Engineer: The target is A-type ATP synthase subunit E from Methanomicrobiales: MSLETIISRIDADTDSEIQSIQSECEKKVRAIVADARKTADAEYARILADGKREIRAAVKKILSQASMDARRIVRVEREAGISHCFMEAEKALTVLVGTSGYRQVLENLIQSGLAELGAEEVSVVCTERDRTLVAALLKDLSGRAPPLTLLSECAIAGGGVILRSKSGKITLNNTFEARMERMQDDLLFGIAKILYGR

The starting antibody Fv is: VH: EVQLVESGGGLVQPGGSLRLSCAASGFFIRYADLSWVRQAPGKGLEWVSLIRGDGLTSYADSVKGRFIISRDNSKNTLYLQMNSLRAEDTAVYYCARRRDNNVLQVWGQGTTVTVSS VL: DIQLTQSPSFLSASVGDRVTITCRASQGISSYLAWYQQKPGKAPKLLIYGASTLQSGVPSRFSGSGSGTEFKLTISSLQPEDFATYYCQQSYRLLIETFGQGTRLEIK

Computed backbone of the complex, before any changes:
């Protein structure tokens, strides 16, 4: 074997080892980059999933708040409308007090109250303005109703009457204000039914 | 659900003034009968004032001329304006709704007024 | 005007006892009397109106009686939750509210 053949074989073996080392480096570099990419993709997916979850929660909160605000606005407008109707009713009742029809209204309130209280003795309270009229009404009802007494205490300022059973178990408030209070609750419920389809 | 919530209590000096509020919910205070009742520390209940649905007002002798009951229908709120306060006005102040049979069916939780120098 | 006086002002009793609290009015008030219960740090609660009519949700062990000037609140068998202060209130006057001085009921 010549000297030239030995040198040529050494050069080939060296070139083969260099290529093998380079190939292993390239493999390790590709593995490092692949691992880094895999880690980055997983982190990206995690950040994206967290972001979507946060956005869904925020949207749900905004929609819930808007729904609550919308119900509040409708409630406020409904309550204002009811208030206006009762203000107009107050004006109409003020006019009524000055008319001949007021006597019949008081009689109806007294008779309605007597029917509810039954056959026991009843005391009647009215405002000072109405005392003469109510006294006359009670006289007209004498003999057709349970015993009736007009109390000297004028514990109301508006129109209508308060009826009290002699036993003391029942006080029936048939004043205009008490009747309007009861009607406010009924109208508020009825208006809500119309607006919300109930 | 009918509720009453008092506020506006606090520490005030003798001769001072304070306004208590009672916010109503679940009903309109327009035409309602409402009362203020107080309770000094370790003492019993003492009626202070009432306002009827028609606006007629009444006061206990101990507060007449110093306290003013009122309501604001647009805010659904009852008020008690307390003027010329004295040490004996120190109490928890309740508002209450008067309904059928002239009894106090619904009460607030109370607000504390302390009159001290 | 109408004054209400409760007796006793203080009562010590055991769970299971029957107790009676009396309220006397300075003038006749028919049956226009209410009873309230108040626990420490709480608002009063209506128990009885019209002297004897139980308010809705009040246990049947509570009962009221009387008319005119003398009224009684009876608890037939005390429970732990009944230890409180009790007040009578006249509902006879429409523009004035009057309370009794109270009866404190405590555990013996």
């Amino acid at each position: 074997m010549s000297l030239e053949t030995i040198i040529s074989r050494i050069d080939a073996d060296t070139d083969s080892e260099i290529q093998s080392i380079q190939s292993e480096c390239e493999k390790k570099v590709r593995a490092i980059v692949a691992d880094a990419r895999k880690t980055a993709d997983a982190e990206y997916a995690r950040i994206l999933a967290d972001g979507k979850r946060e956005i869904r929660a925020a949207v749900k909160k905004i929609l819930s708040q808007a729904s609550m605000d919308a119900r509040r606005i409708v409630r406020v407008e409904r309550e204002a409308g009811i208030s206006h109707c009762f203000m107009e009713a107050e004006k109409a009742l003020t006019v009524l007090v000055g008319t001949s029809g007021y006597r019949q209204v008081l009689e109806n309130l007294i008779q309605s109250g007597l029917a509810e209280l039954g056959a026991e003795e009843v005391s009647v309270v009215c405002t000072e303005r109405d005392r003469t009229l109510v006294a006359a009404l009670l006289k007209d009802l004498s003999g057709r109703a349970p015993p009736l007494t007009l109390l000297s205490e004028c514990a109301i300022a508006g129109g209508g009457v308060i009826l009290r059973s002699k036993s003391g178990k029942i006080t029936l408030n048939n004043t205009f204000e008490a009747r309007m209070e009861r009607m406010q609750d009924d109208l508020l419920f009825g208006i809500a039914k119309i607006l919300y389809g109930r | 659900e009918v509720q009453l919530v008092e506020s506006g209590g606090g520490l005030v000096q003798p001769g001072g003034s304070l306004r208590l509020s009672c916010a109503a919910s679940g009903f309109f205070i327009r035409y309602a009968d409402l009362s203020w009742v107080r309770q000094a520390p370790g003492k019993g209940l003492e009626w202070v004032s009432l306002i009827r649905g028609d606006g007629l007002t009444s006061y206990a002798d101990s507060v007449k001329g110093r306290f003013i009951i009122s309501r604001d229908n647009s805010k659904n709120t009852l008020y008690l304006q307390m003027n010329s306060l004295r040490a004996e006005d120190t109490a928890v102040y309740y508002c209450a709704r008067r309904r059928d049979n002239n009894v106090l069916q619904v009460w607030g939780q109370g607000t504390t007024v302390t009159v001290s120098s | 005007d109408i004054q209400l006086t409760q007796s006793p002002s203080f009562l010590s009793a055991s769970v299971g006892d029957r107790v009676t609290i009396t309220c006397r009015a300075s003038q006749g008030i028919s049956s226009y009397l209410a009873w309230y219960q108040q626990k420490p740090g709480k608002a009063p609660k209506l128990l009885i109106y019209g002297a004897s009519t139980l308010q809705s949700g009040v246990p049947s062990r509570f009962s009221g009686s009387g008319s005119g000037t003398e009224f009684k609140l009876t608890i037939s068998s005390l429970q732990p939750e009944d230890f409180a202060t009790y007040y009578c209130q006249q509902s006879y006057r429409l523009l004035i509210e009057t309370f009794g001085q109270g009866t404190r009921l405590e555990i013996k």

Where do they meet?

Analyst: The site spans a glutamate-rich helical face, including F86, E90 and E181, and neighbouring strands and loops, including A155, R164 and N173. Numbering is sequential along each chain; antibody residues are marked heavy or light, and unmarked residues are the target's. All structures and outcomes here are computed predictions, so real binding may differ.

Engineer: The first round combines light S52D, Y92K and L94M. The serine grazes K169, the tyrosine's backbone hydrogen-bonds to R164, and the leucine rests against V125, E153, A155 and R164. Predict the consequence for target engagement.

Analyst: Probably little change, so the start remains the running best. Aspartate forms a salt bridge with K169, lysine keeps the backbone bond, and methionine reaches I162 while its backbone bonds to E153. The added contacts bring no clear gain.

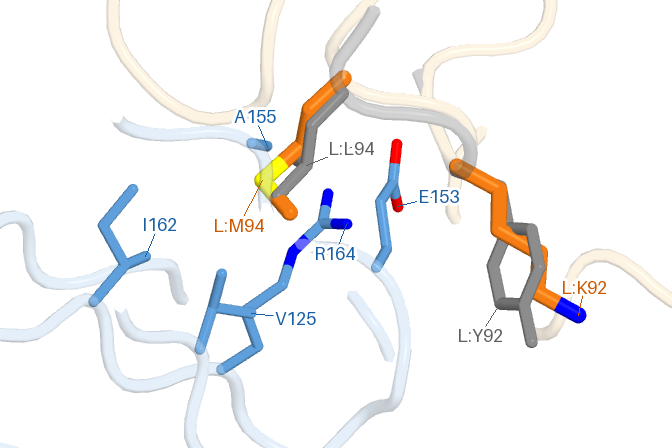
Light L94M and Y92K near V125, I162 and R164, with old side chains gray, new ones orange and target residues blue. Throughout, dashed lines are the polar contacts of just the one model drawn; some don't hold up in repeat predictions, and the text doesn't count them.

Engineer: Tell me whether heavy D54V with light S30Q and S52R affects binding. The aspartate hydrogen-bonds to the backbone of A157 and G158; the serines skim the K166–K169 loop.

Analyst: It seems to: predicted binding weakens sharply, with no reliable pose. Valine cannot make those hydrogen bonds, which may contribute.

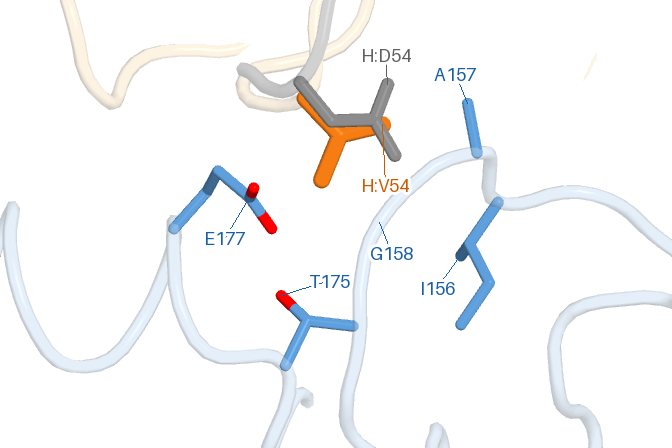
Heavy D54V overlaid on the earlier pose, beside A157, G158 and E177.

Engineer: What do heavy Y31K and A32N with light Y92D do to the complex's strength? Heavy Y31 lies against F86, E177, M180, E181 and Q184 and hydrogen-bonds to E90. The alanine brushes E181; light Y92 bonds to R164.

Analyst: They are expected to weaken it greatly, leaving the placement uncertain. Despite the nearby acids, lysine probably cannot replace the ring's broad packing.

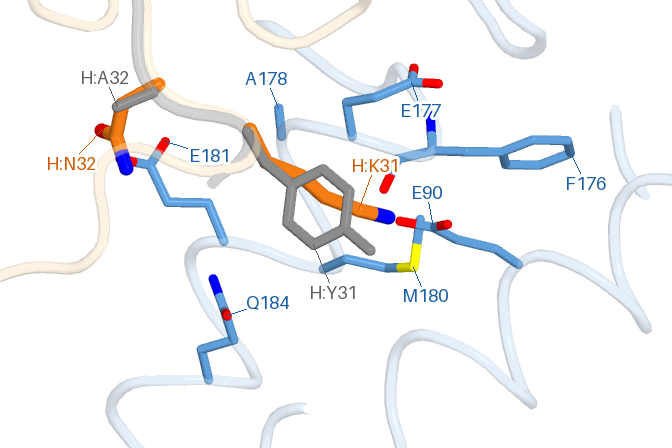
Heavy Y31K and A32N overlaid on the earlier pose, near E90, M180 and E181.

Engineer: Is binding worse or better with heavy Y31R plus light Y49D and Y92W? These replace the same two tyrosines and framework light Y49, which has no lasting target contact.

Analyst: Much worse, by prediction, with no settled pose. Another positive residue replaces heavy Y31, again suggesting its ring matters, though the mutation isn't isolated.

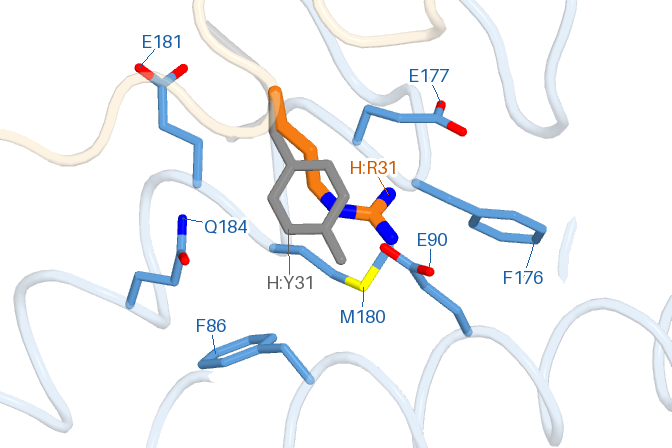
Heavy Y31R overlaid on the earlier pose, near F86, E90 and M180.

Engineer: Would heavy F28L with light Y32L and L94Q tighten or loosen the grip? The phenylalanine touches E79, Q184 and L188; the tyrosine covers R164 and G168 and bonds to S165's backbone; the leucine meets V125 and A155.

Analyst: Likely loosen it greatly. No dependable pose emerges, perhaps because two rings disappear while a hydrophobic contact turns polar.

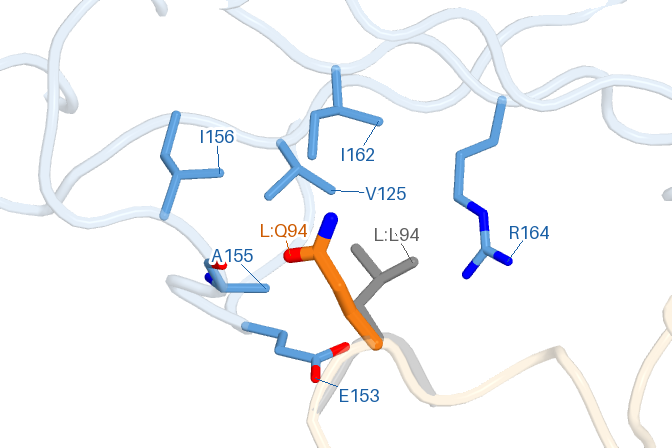
Light L94Q overlaid on the earlier pose, near V125, A155 and I162.

Engineer: Light S91V and L94M replace a serine whose backbone bonds to R164, and that same leucine. Claim: this variant beats the running best. Agree or disagree?

Analyst: Disagree; it is predicted to bind far worse and cannot be placed reliably. Branched valine might disturb the loop, but the contacts don't explain it.

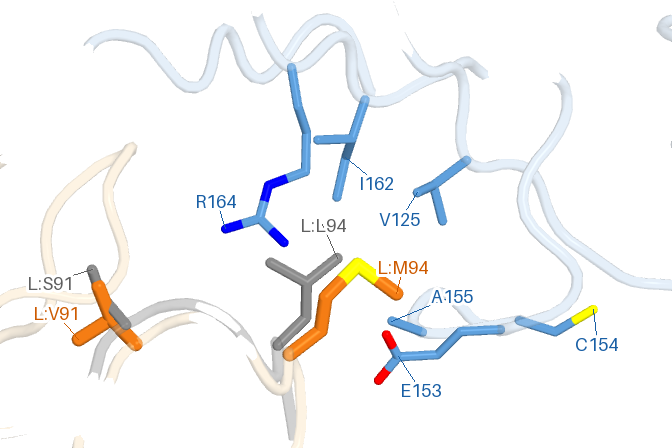
Light L94M and S91V overlaid on the earlier pose, near V125, I162 and R164.

Engineer: Now light L94M accompanies heavy N102D, where the asparagine just brushes R164. Predict the consequence for engagement.

Analyst: Probably much weaker engagement, with the pose unresolved. A poorly paired negative charge could be costly, though that is speculation.

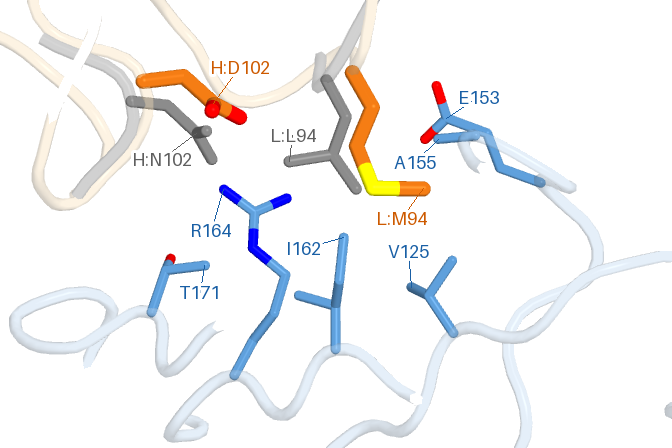
Light L94M and heavy N102D overlaid on the earlier pose, near I162, R164 and T171.

Engineer: Tell me whether heavy F28Y and N101Y affect binding. The phenylalanine leans on the helices at L188; the asparagine hydrogen-bonds to T171's backbone.

Analyst: They seem to: modelled binding falls steeply, and placement is doubtful. Both add bulk, and tyrosine may be too long to reproduce the asparagine's bond.

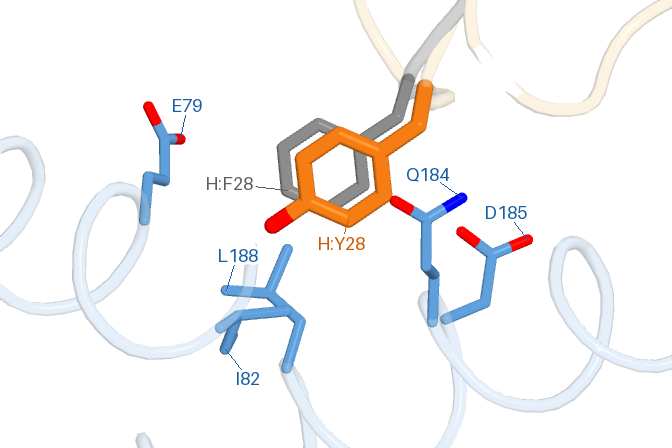
Heavy F28Y overlaid on the earlier pose, near E79, Q184 and L188.

Engineer: What do heavy D54N and light L94I do to the complex's strength? The aspartate holds the A157–G158 backbone close to like-charged E177; the leucine contacts V125 and A155.

Analyst: They weaken it greatly in the prediction, with no trustworthy pose. Any relief of repulsion may be outweighed by poorer hydrogen bonding or isoleucine's different branching.

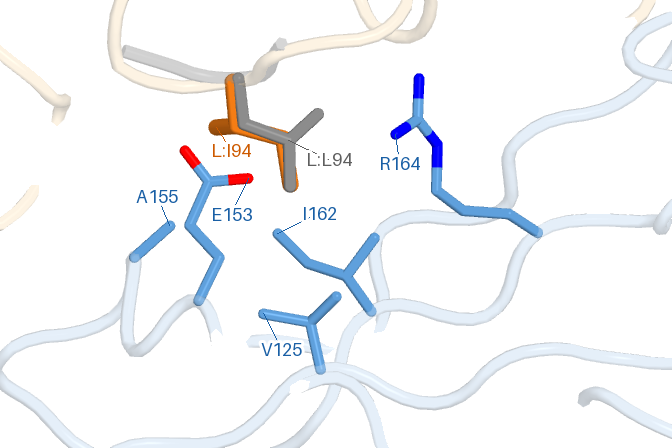
Light L94I beside V125, A155 and I162.

Engineer: Would light Y32D, Y92I and L94N tighten or loosen the grip? All three original residues contact R164.

Analyst: Probably loosen it considerably; no convincing arrangement appears. Small, polar aspartate and asparagine plausibly strip away the packing around R164.

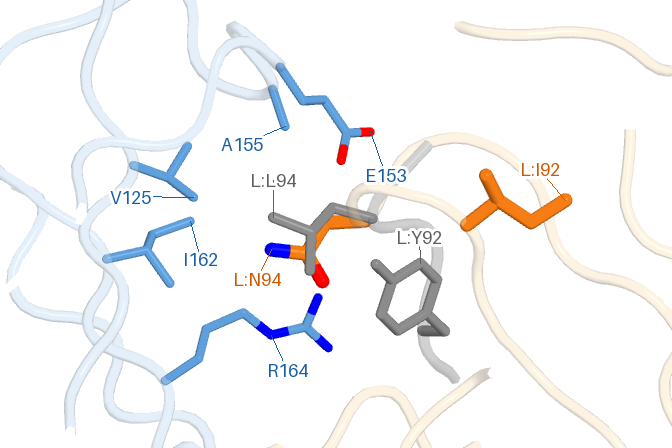
Light L94N and Y92I overlaid on the earlier pose, near V125, A155 and R164.

Engineer: Heavy D33E joins light S91V and L94M. The aspartate has no consistent target contact; the serine and leucine both meet R164. Claim: this beats the running best. Agree or disagree?

Analyst: Agree, predicted binding is far better, and this becomes the running best. Glutamate hydrogen-bonds to N173, valine keeps the backbone bond to R164, and methionine adds I162 packing and a bond from its backbone to E153. The light pair alone fares badly, so heavy D33E makes the difference here, probably because its extra carbon brings N173 within reach.

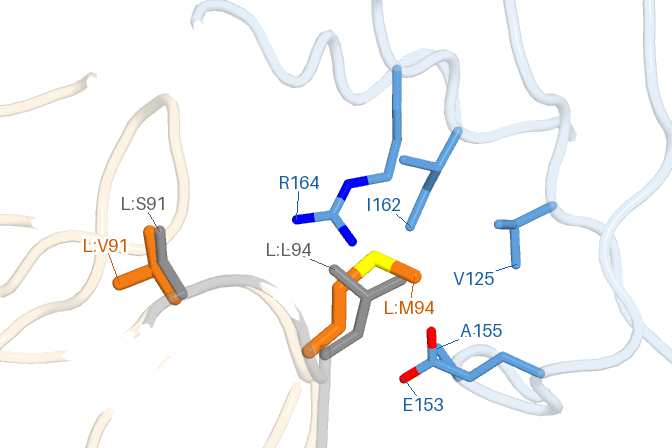
Light L94M and S91V beside E153, I162 and R164.

Engineer: On that design, light R93K and L95I replace residues that graze E153 and rest on A155, respectively. Claim: this is a better binder. Agree or disagree?

Analyst: Disagree; it is predicted to be about equal, so neither is kept. Both contacts persist, as suits conservative mutations, and heavy D54 gains packing against G158.

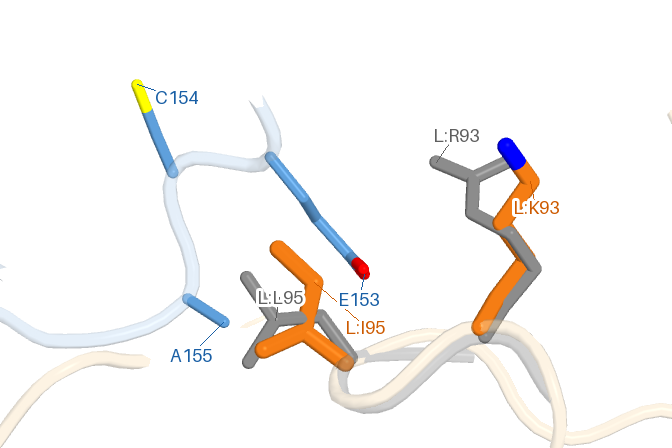
Light L95I and R93K beside E153, C154 and A155.

Engineer: Predict the consequence of light Y92D and L95M for engagement. The tyrosine's backbone bonds to R164, and the leucine touches A155.

Analyst: Probably weaker engagement. Both contacts survive, and aspartate adds a salt bridge to R164, so the contacts leave the decline unexplained.

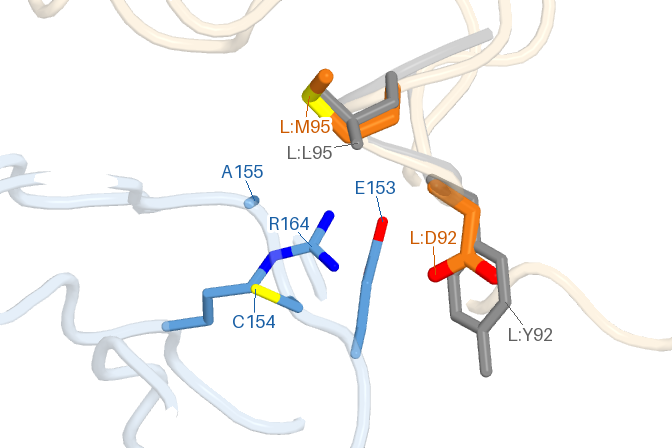
Light L95M and Y92D beside A155 and R164.

Engineer: Tell me whether heavy F28N and D54Y affect binding. The phenylalanine now covers E79, I82, Q184 and L188; the aspartate still holds the A157–G158 backbone.

Analyst: They seem to: computed binding is far weaker, without a credible pose. Asparagine likely sacrifices hydrophobic packing, while tyrosine may crowd the target loop.

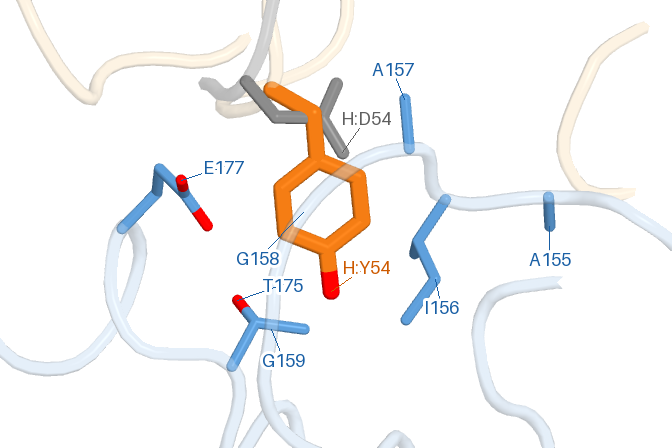
Heavy D54Y overlaid on the earlier pose, near A157, G158 and E177.

Engineer: What do light Y49R and Y92K do to the complex's strength? The former tyrosine lacks a stable contact; the latter bonds to R164 through its backbone.

Analyst: They are predicted to strengthen it, and both join the running best. Arginine makes no stable contact either, and lysine preserves the backbone bond. Elsewhere, heavy F28 reaches S83 and heavy N101 bonds to K169's backbone. The benefit may be indirect, and neither mutation can be credited alone.

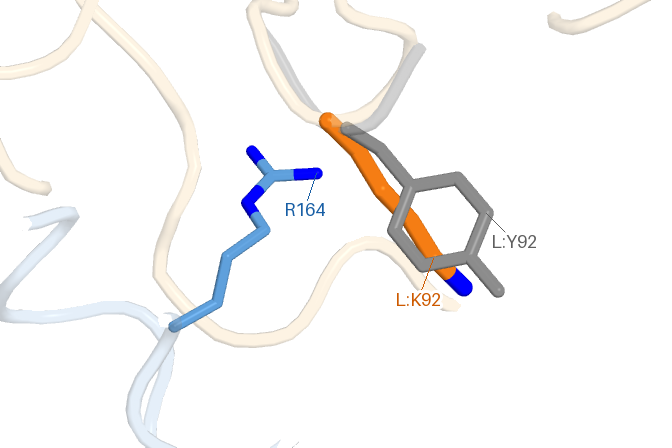
Light Y92K beside R164.

Engineer: Is binding worse or better with heavy L56Y and R97P plus light S31D? The leucine lies along A155–A157, the arginine forms salt bridges with E181 and D185, and the serine hydrogen-bonds to S167's backbone.

Analyst: Far worse, as modelled, with no clear pose. Proline cannot form those salt bridges and may bend the loop; the other mutations could upset close fits.

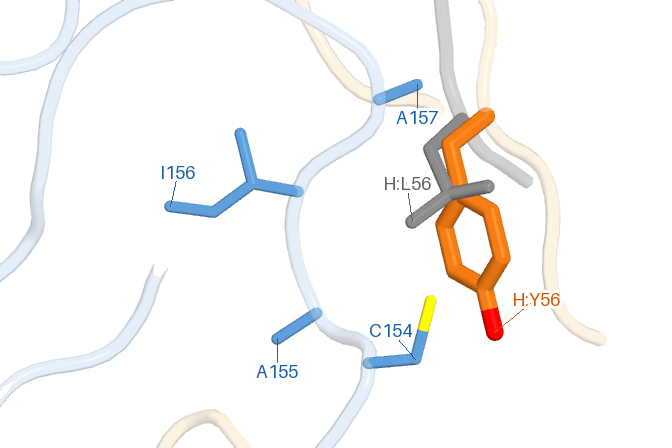
Heavy L56Y overlaid on the earlier pose, near A155, I156 and A157.

Engineer: Which design is best overall?

Analyst: The one carrying heavy D33E and light Y49R, S91V, Y92K and L94M. It is predicted to bind far better than the start, with moderate confidence in its interface: VH: EVQLVESGGGLVQPGGSLRLSCAASGFFIRYAELSWVRQAPGKGLEWVSLIRGDGLTSYADSVKGRFIISRDNSKNTLYLQMNSLRAEDTAVYYCARRRDNNVLQVWGQGTTVTVSS VL: DIQLTQSPSFLSASVGDRVTITCRASQGISSYLAWYQQKPGKAPKLLIRGASTLQSGVPSRFSGSGSGTEFKLTISSLQPEDFATYYCQQVKRMLIETFGQGTRLEIK

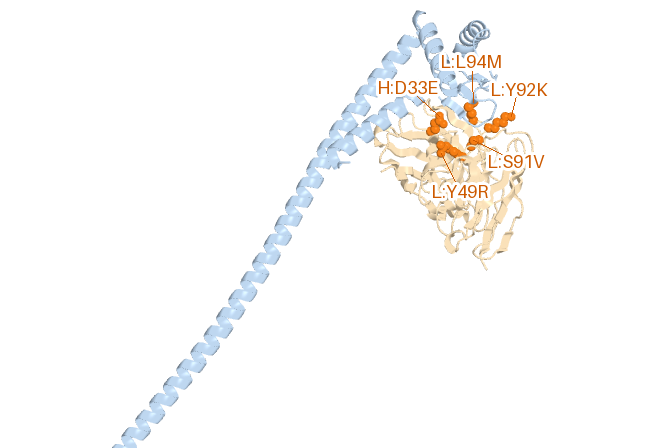
The final complex, with the target pale blue, the antibody pale orange and mutated side chains as orange spheres.

Engineer: What does this target want from a binder?

Analyst: On the helices, the predictions favor aromatic rings at heavy F28 and Y31, with heavy R30, R97 and R99 pairing with acids. Along the strands and loops, they favor glutamate's reach at heavy E33, compact hydrogen-bonding side chains at heavy D54, heavy N101 and light S31, hydrophobic packing from heavy L56 and light M94, and a ring at light Y32. Light V91 and K92 hold R164 through their backbones.

They disfavor variants that remove those rings, replace heavy D54 or R97, or make light position 94 polar, although all that evidence comes from combined mutations. An extra salt bridge does not guarantee better predicted binding.